Client: How can an antibody grip a site where arginines crowd around methionines, cysteines and exposed backbone? The target is a YlxR family protein from Candidatus Fimimonas.

Target sequence: MKNKIPQRMCVSCRNMFPKNQLVRLVATESGVKVDGTGKMSGRGVYLCKNRQCIQRAAKNKGFERAHGFAVTEQLQQELEKLIEK

Starting Fv: VH: QVQLVQSGGGVVQPRRSLRLSCAASGFTFSDYAMHWVRQAPGKGLEWVAVILRNGRSAYYADSVKGRFTVSRDNSKNTLYLQMNSLRAEDTSVYYCARLIDYDDYYPDDIDKGPTWGQGTLVTVSS VL: QPVLTQPPSASGSPGQRVTISCSGSSSDIAHLGINWYQQLPGTAPKLLIYSNNIRPSGVPDRFSGSKSGTSASLAISGLQSEDEAVYYCAAPDSDNRPAEVFGGGTKLTVL

The two are predicted to dock like this:
């Protein structure tokens, strides 16, 4: 069996997906950033590129406290631009 | 081997206190949120508490909020549950656990697995 | 009360296939990853299935999970006497807490 694309868990829905179907978010000194290349240093989380997962992550205060990532209105708008592309 | 070894249970009277300990080994303890789950005799599993990696943020089931405090010492790889104002309905086997809840690391750690301690019986009886 | 509902018991004979259901009272179950735990008598729970249908290393392939709509299922084929245990489904708490919600458990008896 040849290698498959590594799987990661969506932090919002907790399902496993191929890594290339998810967006990576990384905590930086200037805030949480979308890691479009997958190469940013630091600890990250993965999130589905769908409205339901993004909206749940943005509205779930427990998510922010549990995972250490604040999903600001600005970040949410950035993530929503990734839906379907 | 990933292990969680528990201690600190026993028989106590109502309104007294008890502290449970859970010693971790075989993984980077400070990378994981840690949970307490309890099971009353003959009953199902009930989630009790979680403490985040840095030891500052904790969450509790409504049934224990205000009476129980979860804490951790990352330098000693140890998780604690301080149980105050104990009631008869707190009688349970208490498990510490590393669950598959959030993993902001790569999934290689999923196969090393969620891990449960062996359980510690707490009996609250007059 | 629990969000996840399981039958309190199930049974089967050796070699048969049994299924254990887990249904949610909300549409959130349809898109949340469901875990399954096995608890053998006198032991701690052990993860059997995560993310609806994924087996951790060391879990036999006769255990399988599936989900359709708001209902998840654990299937056990080739039933063996050592499968006699309580089985719990679990899901992320959709409220404000980073918690796991457990179903009530299903006691499986091997006849």
């Amino acid at each position: 069996m040849k290698n498959k694309i590594p799987q990661r868990m969506c932090v919002s829905c907790r399902n496993m997906f191929p890594k290339n179907q998810l967006v990576r978010l990384v905590a930086t000194e200037s805030g949480v950033k979308v890691d479009g290349t997958g190469k940013m240093s630091g600890r990250g989380v993965y999130l589905c590129k769908n409205r339901q997962c993004i909206q749940r992550a943005a509205k779930n205060k427990g998510f922010e406290r549990a995972h250490g990532f604040a999903v600001t209105e600005q970040l949410q708008q950035e993530l929503e631009k990734l839906i379907e592309k | 081997q990933v292990q969680l070894v528990q201690s600190g249970g026993g028989v106590v009277q109502p309104r007294r206190s008890l502290r449970l300990s859970c010693a971790a080994s075989g993984f980077t303890f400070s990378d994981y949120a840690m949970h307490w789950v309890r099971q009353a005799p003959g009953k199902g599993l009930e989630w009790v508490a979680v403490i985040l990696r840095n030891g500052r943020s904790a969450y509790y089931a409504d049934s224990v909020k205000g009476r129980f405090t979860v804490s951790r010492d990352n330098s000693k790889n140890t998780l604690y549950l301080q149980m105050n104002s104990l009631r008869a309905e707190d009688t349970s086997v208490y498990y510490c656990a590393r669950l598959i809840d959030y993993d902001d690391y790569y999934p290689d750690d999923i196969d090393k697995g969620p891990t449960w301690g062996q359980g510690t019986l707490v009996t609250v009886s007059s | 009360q629990p969000v996840l509902t399981q039958p309190p018991s199930a049974s089967g004979s050796p070699g048969q296939r049994v299924t254990i259901s887990c249904s949610g009272s909300s549409s959130d179950i349809a898109h949340l990853g469901i875990n399954w735990y096995q608890q053998l008598p006198g032991t701690a729970p052990k993860l059997l299935i995560y993310s609806n249908n994924i087996r951790p290393s060391g879990v036999p392939d006769r255990f399988s999970g599936s989900k359709s709509g708001t209902s998840a299922s654990l299937a056990i084929s080739g039933l063996q006497s050592e499968d006699e245990a309580v089985y719990y489904c679990a899901a992320p708490d959709s409220d404000n807490r980073p918690a796991e919600v457990f179903g009530g458990g299903t006691k499986l008896t091997v006849l």

Consultant: It must accommodate positive charge, cover nonpolar patches and satisfy backbone hydrogen bonds together. The structures and binding effects here are presumably sensible guesses from a prediction model, not measurements. Numbering is sequential along each chain; HC and LC mark the antibody's heavy and light chains, and unmarked residues are the target's. Each candidate is compared with the template, the best design so far.

Client: What happens with HC Y102H and LC H31Q/L32I?

Consultant: The calculation strongly disfavors it. In the template, HC Tyr102 rests on Val11 and His67, LC His31 touches Gln52 and hydrogen-bonds through its backbone to Asn15, and LC Leu32 covers Cys13. The candidate has no reliable pose, so its contacts are unknown.

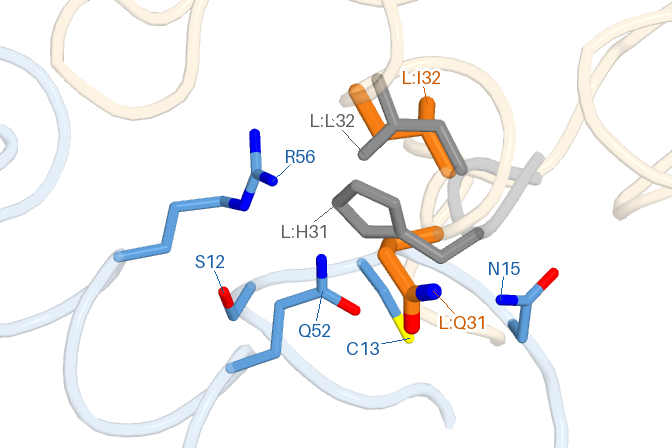
LC H31Q/L32I overlaid on the template's pose near Cys13, Asn15 and Gln52, with old side chains gray, new ones orange and target residues blue. Here and below, any dashes link polar atoms that lie close in one sampled model; the discussion ignores those that don't recur across predictions.

Client: And HC D101S with LC D28E/Y50F/S51H?

Consultant: It ranks far worse. LC Tyr50 and LC Ser51 originally lie against Met16, and the serine bonds to the Arg14 backbone, while both aspartates make little or no contact. Histidine may be too bulky to replace that serine, but the new placement is uncertain.

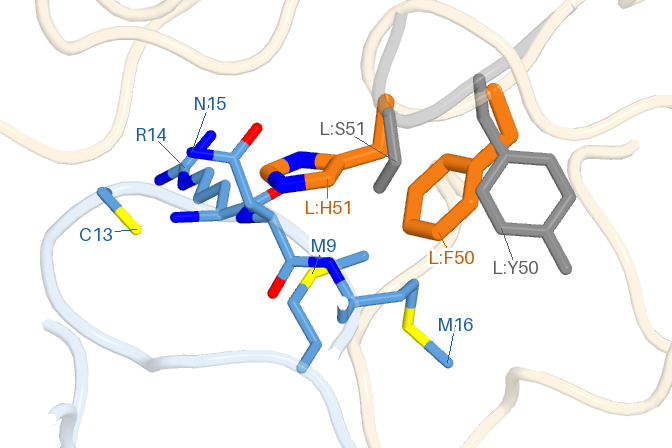
LC Y50F/S51H superposed on the template's pose beside Arg14 and Met16.

Client: What about HC Y102H/Y106R with LC L32Y?

Consultant: The prediction is essentially level, so the template stays. HC His102 gives up the tyrosine's contacts, and HC position 106 remains unengaged. LC Tyr32 keeps Cys13 and reaches Arg56, while LC Glu100 gains a salt bridge to Arg14. Gains and losses may cancel.

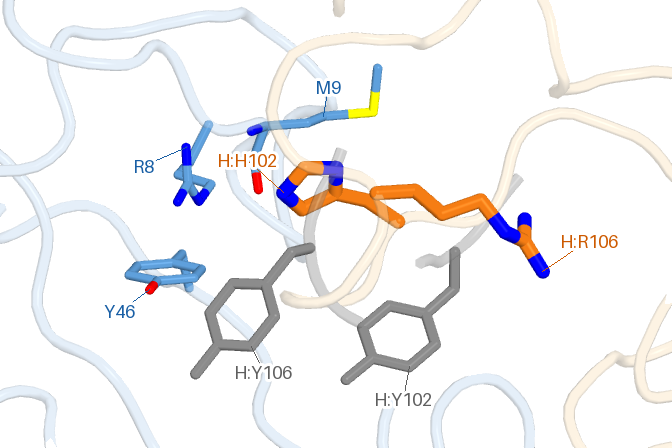
HC Y102H/Y106R near Arg8, Met9 and Tyr46, with the old binder overlaid on the new pose.

Client: How does HC Y106L/I110V with LC G33S fare?

Consultant: It comes out behind in the prediction, with no dependable pose. The HC positions originally contribute little contact, but the backbone of LC Gly33, in CDR-L1, bonds to Cys13 and Asn15. Such a close approach may leave no room for a side chain.

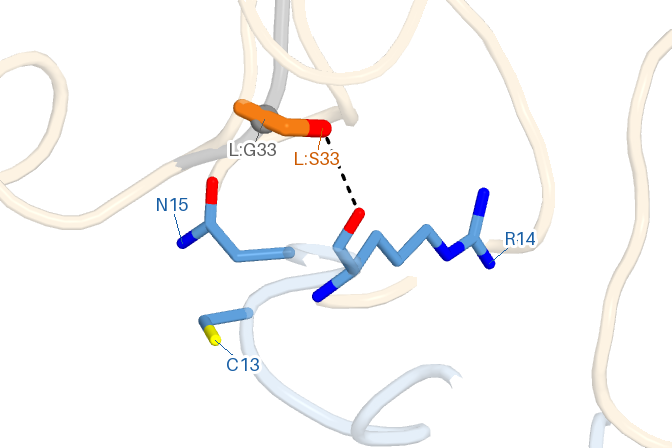
LC G33S beside Cys13, Arg14 and Asn15.

Client: Suppose we take HC Y106F and LC L32E/P92I?

Consultant: That scores far below the template. LC Leu32 covers Cys13 and LC Pro92 lies against Arg14. Putting charge on a nonpolar contact or removing proline's rigidity could be costly, though the model cannot place this candidate convincingly.

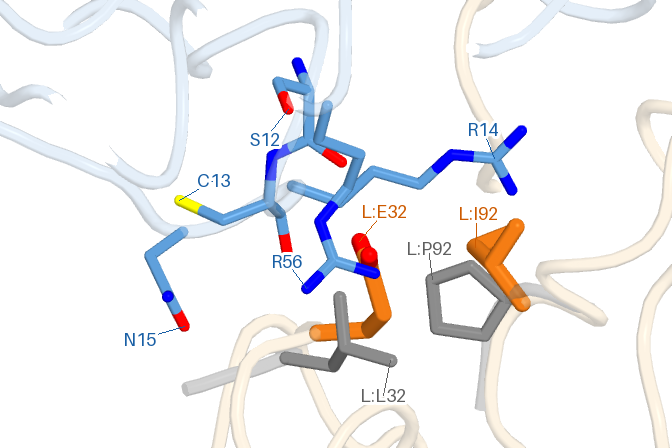
LC L32E/P92I laid onto the template's pose near Cys13 and Arg14.

Client: And HC Y105V/Y106S with LC G33D/S51T?

Consultant: It is expected to reduce affinity sharply. The mutations remove the HC Tyr105 ring from Arg43 and enlarge LC Gly33 and LC Ser51, both bonded to target backbone. Crowding is plausible, but no trustworthy pose confirms it.

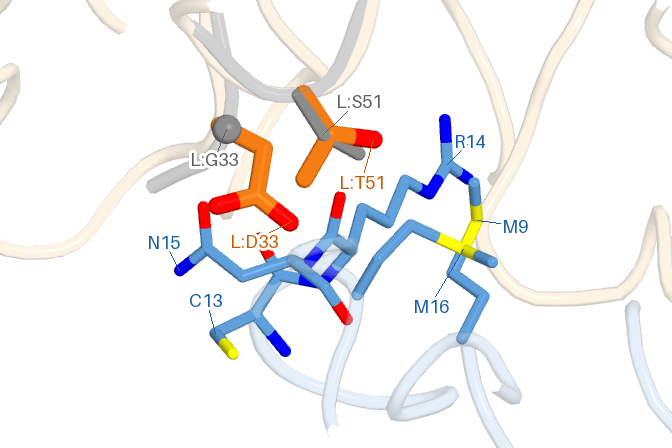
LC G33D/S51T overlaid on the template's pose along Cys13 to Met16.

Client: What of HC Y105D/Y106F with LC P92Y/D95E?

Consultant: This ranks worse, and its pose is unresolved. Aspartate might seem a natural partner for Arg43, which HC Tyr105 touches, but LC Pro92 on Arg14 and LC Asp95, grazing Asn60, change too. No single mutation can be blamed.

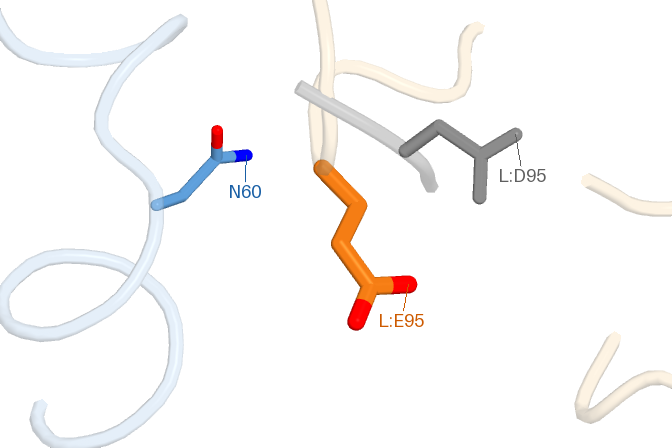
LC D95E superposed on the template's pose near Asn60.

Client: How about HC Y102M with LC H31E/S51L?

Consultant: It falls far behind in the prediction. Methionine replaces the ring on Val11 and His67, glutamate brings charge toward Gln52, and leucine lacks the hydroxyl suited to the Arg14 backbone. With no credible pose, these are only suspects.

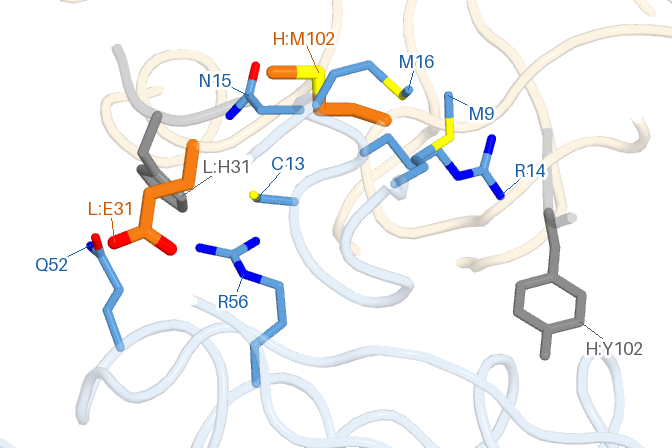
HC Y102M and LC H31E/S51L laid onto the template's pose near Met9, Arg14 and Gln52.

Client: What does HC Y102D with LC R97I/P98E do?

Consultant: The calculation strongly favors it, and it becomes the template. In CDR-L3, LC Arg97 has no stable contact, whereas LC Ile97 nestles against Val11, Ser12 and Arg56, its backbone bonding to Arg14. LC Glu98 keeps the proline's contact with Ala66, and HC Asp102 trades Val11 and His67 for Met9. Shedding a positive charge and adding acids probably suits this basic surface, though the mutations share the credit.

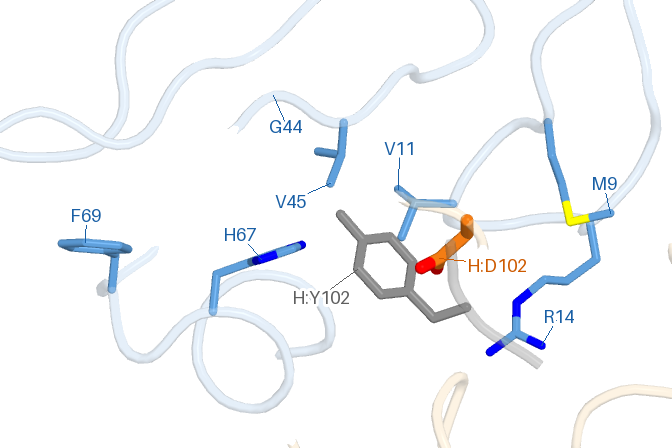
HC Y102D among Met9, Val11, Arg14 and His67.

Client: From there, what about HC D102E/D103S with LC G33L?

Consultant: It scores far below the new template, without a reliable pose. HC Asp102 on Met9 is lengthened, and HC Asp103 loses the charge that pairs with Arg43. Leucine may also obstruct the close approach of LC Gly33 to Cys13.

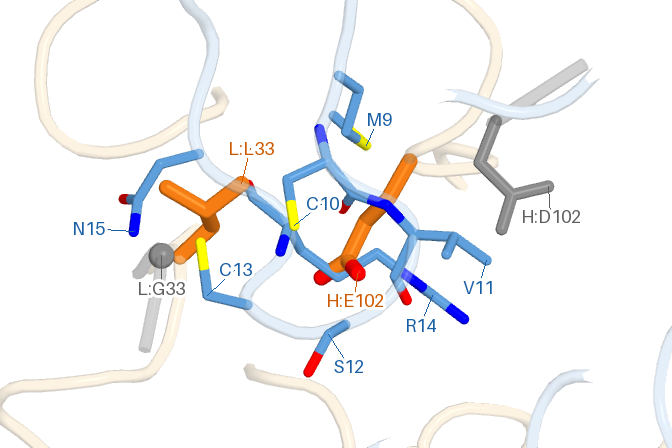
HC D102E and LC G33L overlaid on the template's pose along Met9 to Asn15.

Client: And HC D102Y with LC H31V/I97P/E98F?

Consultant: It ranks much worse. HC Tyr102 regains Val11 and His67, and LC Phe98 adds Gly62, but both displace acids. LC Val31 loses the histidine's hold on Cys13, Gln52 and Cys53, while LC Pro97 leaves Val11, Ser12 and Arg56 for Asn60 and Phe63. The added aromatic contact apparently cannot compensate.

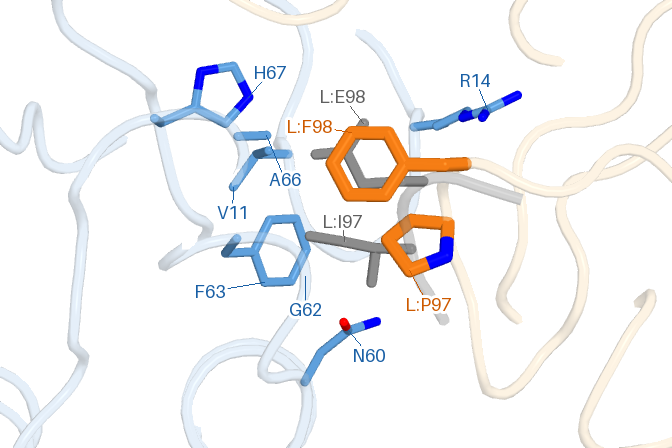
LC I97P/E98F near Val11, Asn60, Phe63 and Ala66.

Client: What happens with HC L52W/Y105Q and LC H31M/D93G?

Consultant: It comes out ahead in the prediction and takes over as template. HC Trp52, in CDR-H2, extends the leucine's Ala66 contact to His67. LC Met31 keeps Gln52 and Cys53, and LC Gly93 retains the backbone bond to Arg56, which needs no side chain. LC Glu98 gains a salt bridge to Arg14, although HC Gln105 and HC Asp103 both let go of Arg43. The broader ring may help, but nothing isolates it.

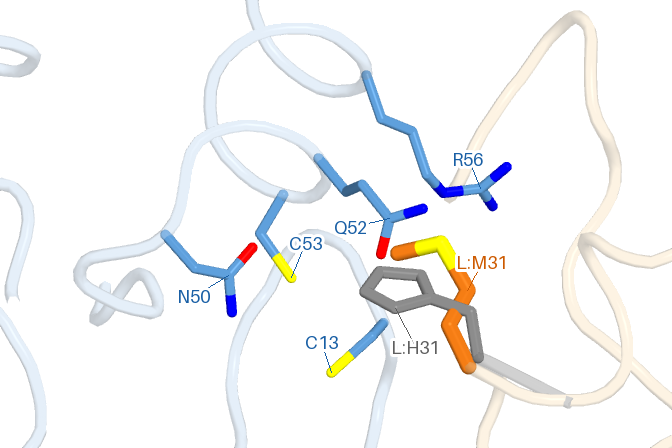
LC H31M beside Gln52, Cys53 and Arg56.

Client: How does HC D31Y/D102F with LC L32E compare?

Consultant: It is heavily disfavored by the calculation. HC Tyr31 forfeits the salt bridge to Arg43. HC Phe102 adds Val11 and His67 but loses the aspartate's bond to the Met9 backbone, and Arg14 parts from HC Asp101 and LC Glu98. LC Glu32 pairs with Arg56 yet uncovers Cys13, so new charge pairs seem insufficient to repay the losses.

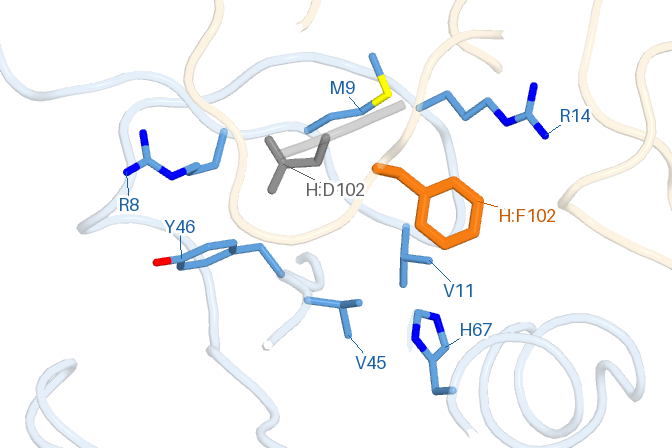
HC D102F near Met9, Val11, Arg14 and His67.

Client: And HC D104Q with LC Y50E/S51I?

Consultant: Predicted affinity drops steeply. HC Asp104, in CDR-H3, pairs with Arg24 and bonds to the Gly44 backbone; neutral glutamine does neither. The framework residue LC Tyr50 covers Met9 and Met16, which glutamate abandons. LC Ile51 touches Asn15 and Met16 but cannot replace the serine's bond to Arg14. Any of these losses could matter.

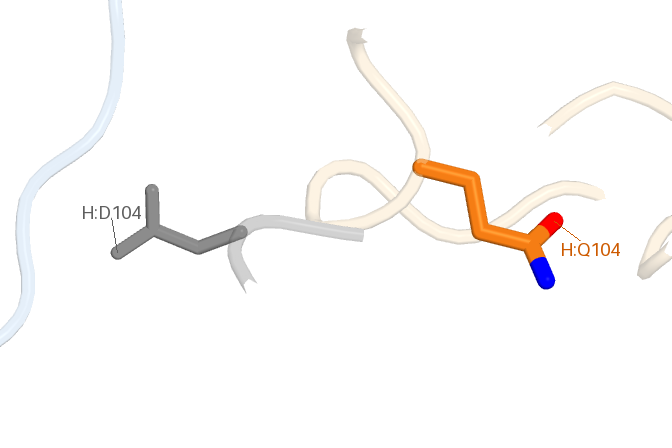
HC D104Q with the old binder overlaid on the new pose and no target residue close enough to draw.

Client: What about LC L32H/N52S/N96L?

Consultant: It ranks far below the template. LC His32 keeps Cys13 and adds a hydrogen bond to Arg56, but the shorter LC Ser52 loses the asparagine's bond to Asn15. LC Leu96 only brushes Asn60 and Gly62, which the asparagine engages. Weakening those polar contacts probably outweighs the gain.

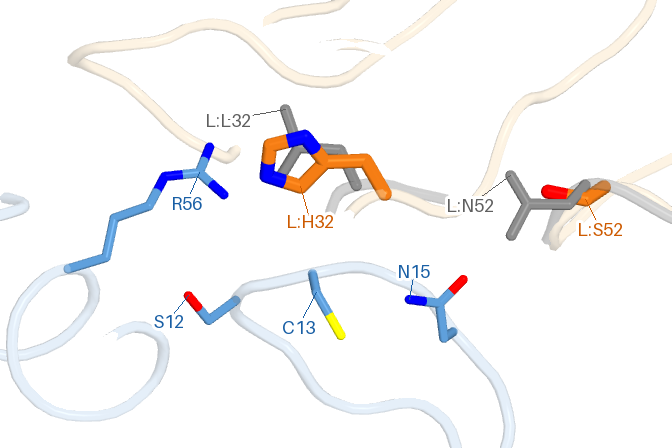
LC L32H/N52S near Cys13, Asn15 and Arg56.

Client: Which design stands highest overall?

Consultant: The one carrying HC L52W/Y102D/Y105Q and LC H31M/D93G/R97I/P98E. It ranks far above the start, with moderate confidence in its predicted interface.

Its sequence: VH: QVQLVQSGGGVVQPRRSLRLSCAASGFTFSDYAMHWVRQAPGKGLEWVAVIWRNGRSAYYADSVKGRFTVSRDNSKNTLYLQMNSLRAEDTSVYYCARLIDDDDQYPDDIDKGPTWGQGTLVTVSS VL: QPVLTQPPSASGSPGQRVTISCSGSSSDIAMLGINWYQQLPGTAPKLLIYSNNIRPSGVPDRFSGSKSGTSASLAISGLQSEDEAVYYCAAPGSDNIEAEVFGGGTKLTVL

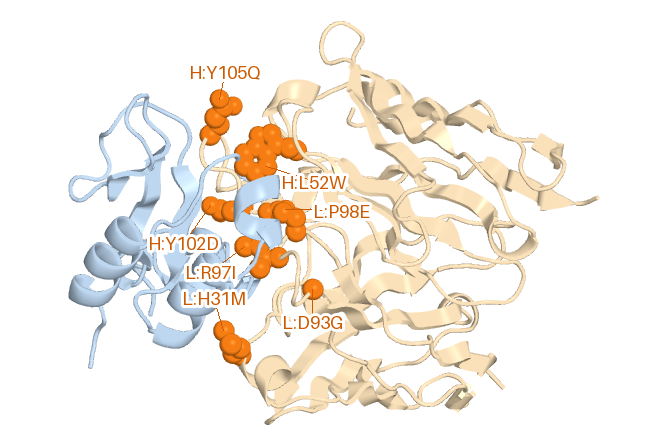
The whole final complex, target pale blue and binder pale orange, with side chains that differ from the start as orange spheres.

Client: So what does this target want from a binder?

Consultant: The predictions favor well-placed acids: HC Asp31 at Arg43, HC Asp104 at Arg24, and HC Asp101 and LC Glu98 at Arg14, with HC Asp102 bonding to the Met9 backbone. They favor nonpolar cover from LC Ile97 on Val11 and Phe63, LC Tyr50 on Met9 and Met16, LC Leu32 on Cys13, LC Met31 on Cys53, and HC Trp52 on Ala66 and His67. Along Cys13 to Asn15, they prefer the compact hydrogen-bonding set of LC Gly33, Ser51 and Asn52, while the CDR-L3 backbone holds Arg56, Asn60 and Gly62.

Since mutations always come in groups, these preferences are inferences. The calculations argue against enlarging LC Gly33 or LC Ser51, putting acids on the nonpolar contacts at LC positions 32 and 50, or trading the engaged acids for aromatic bulk.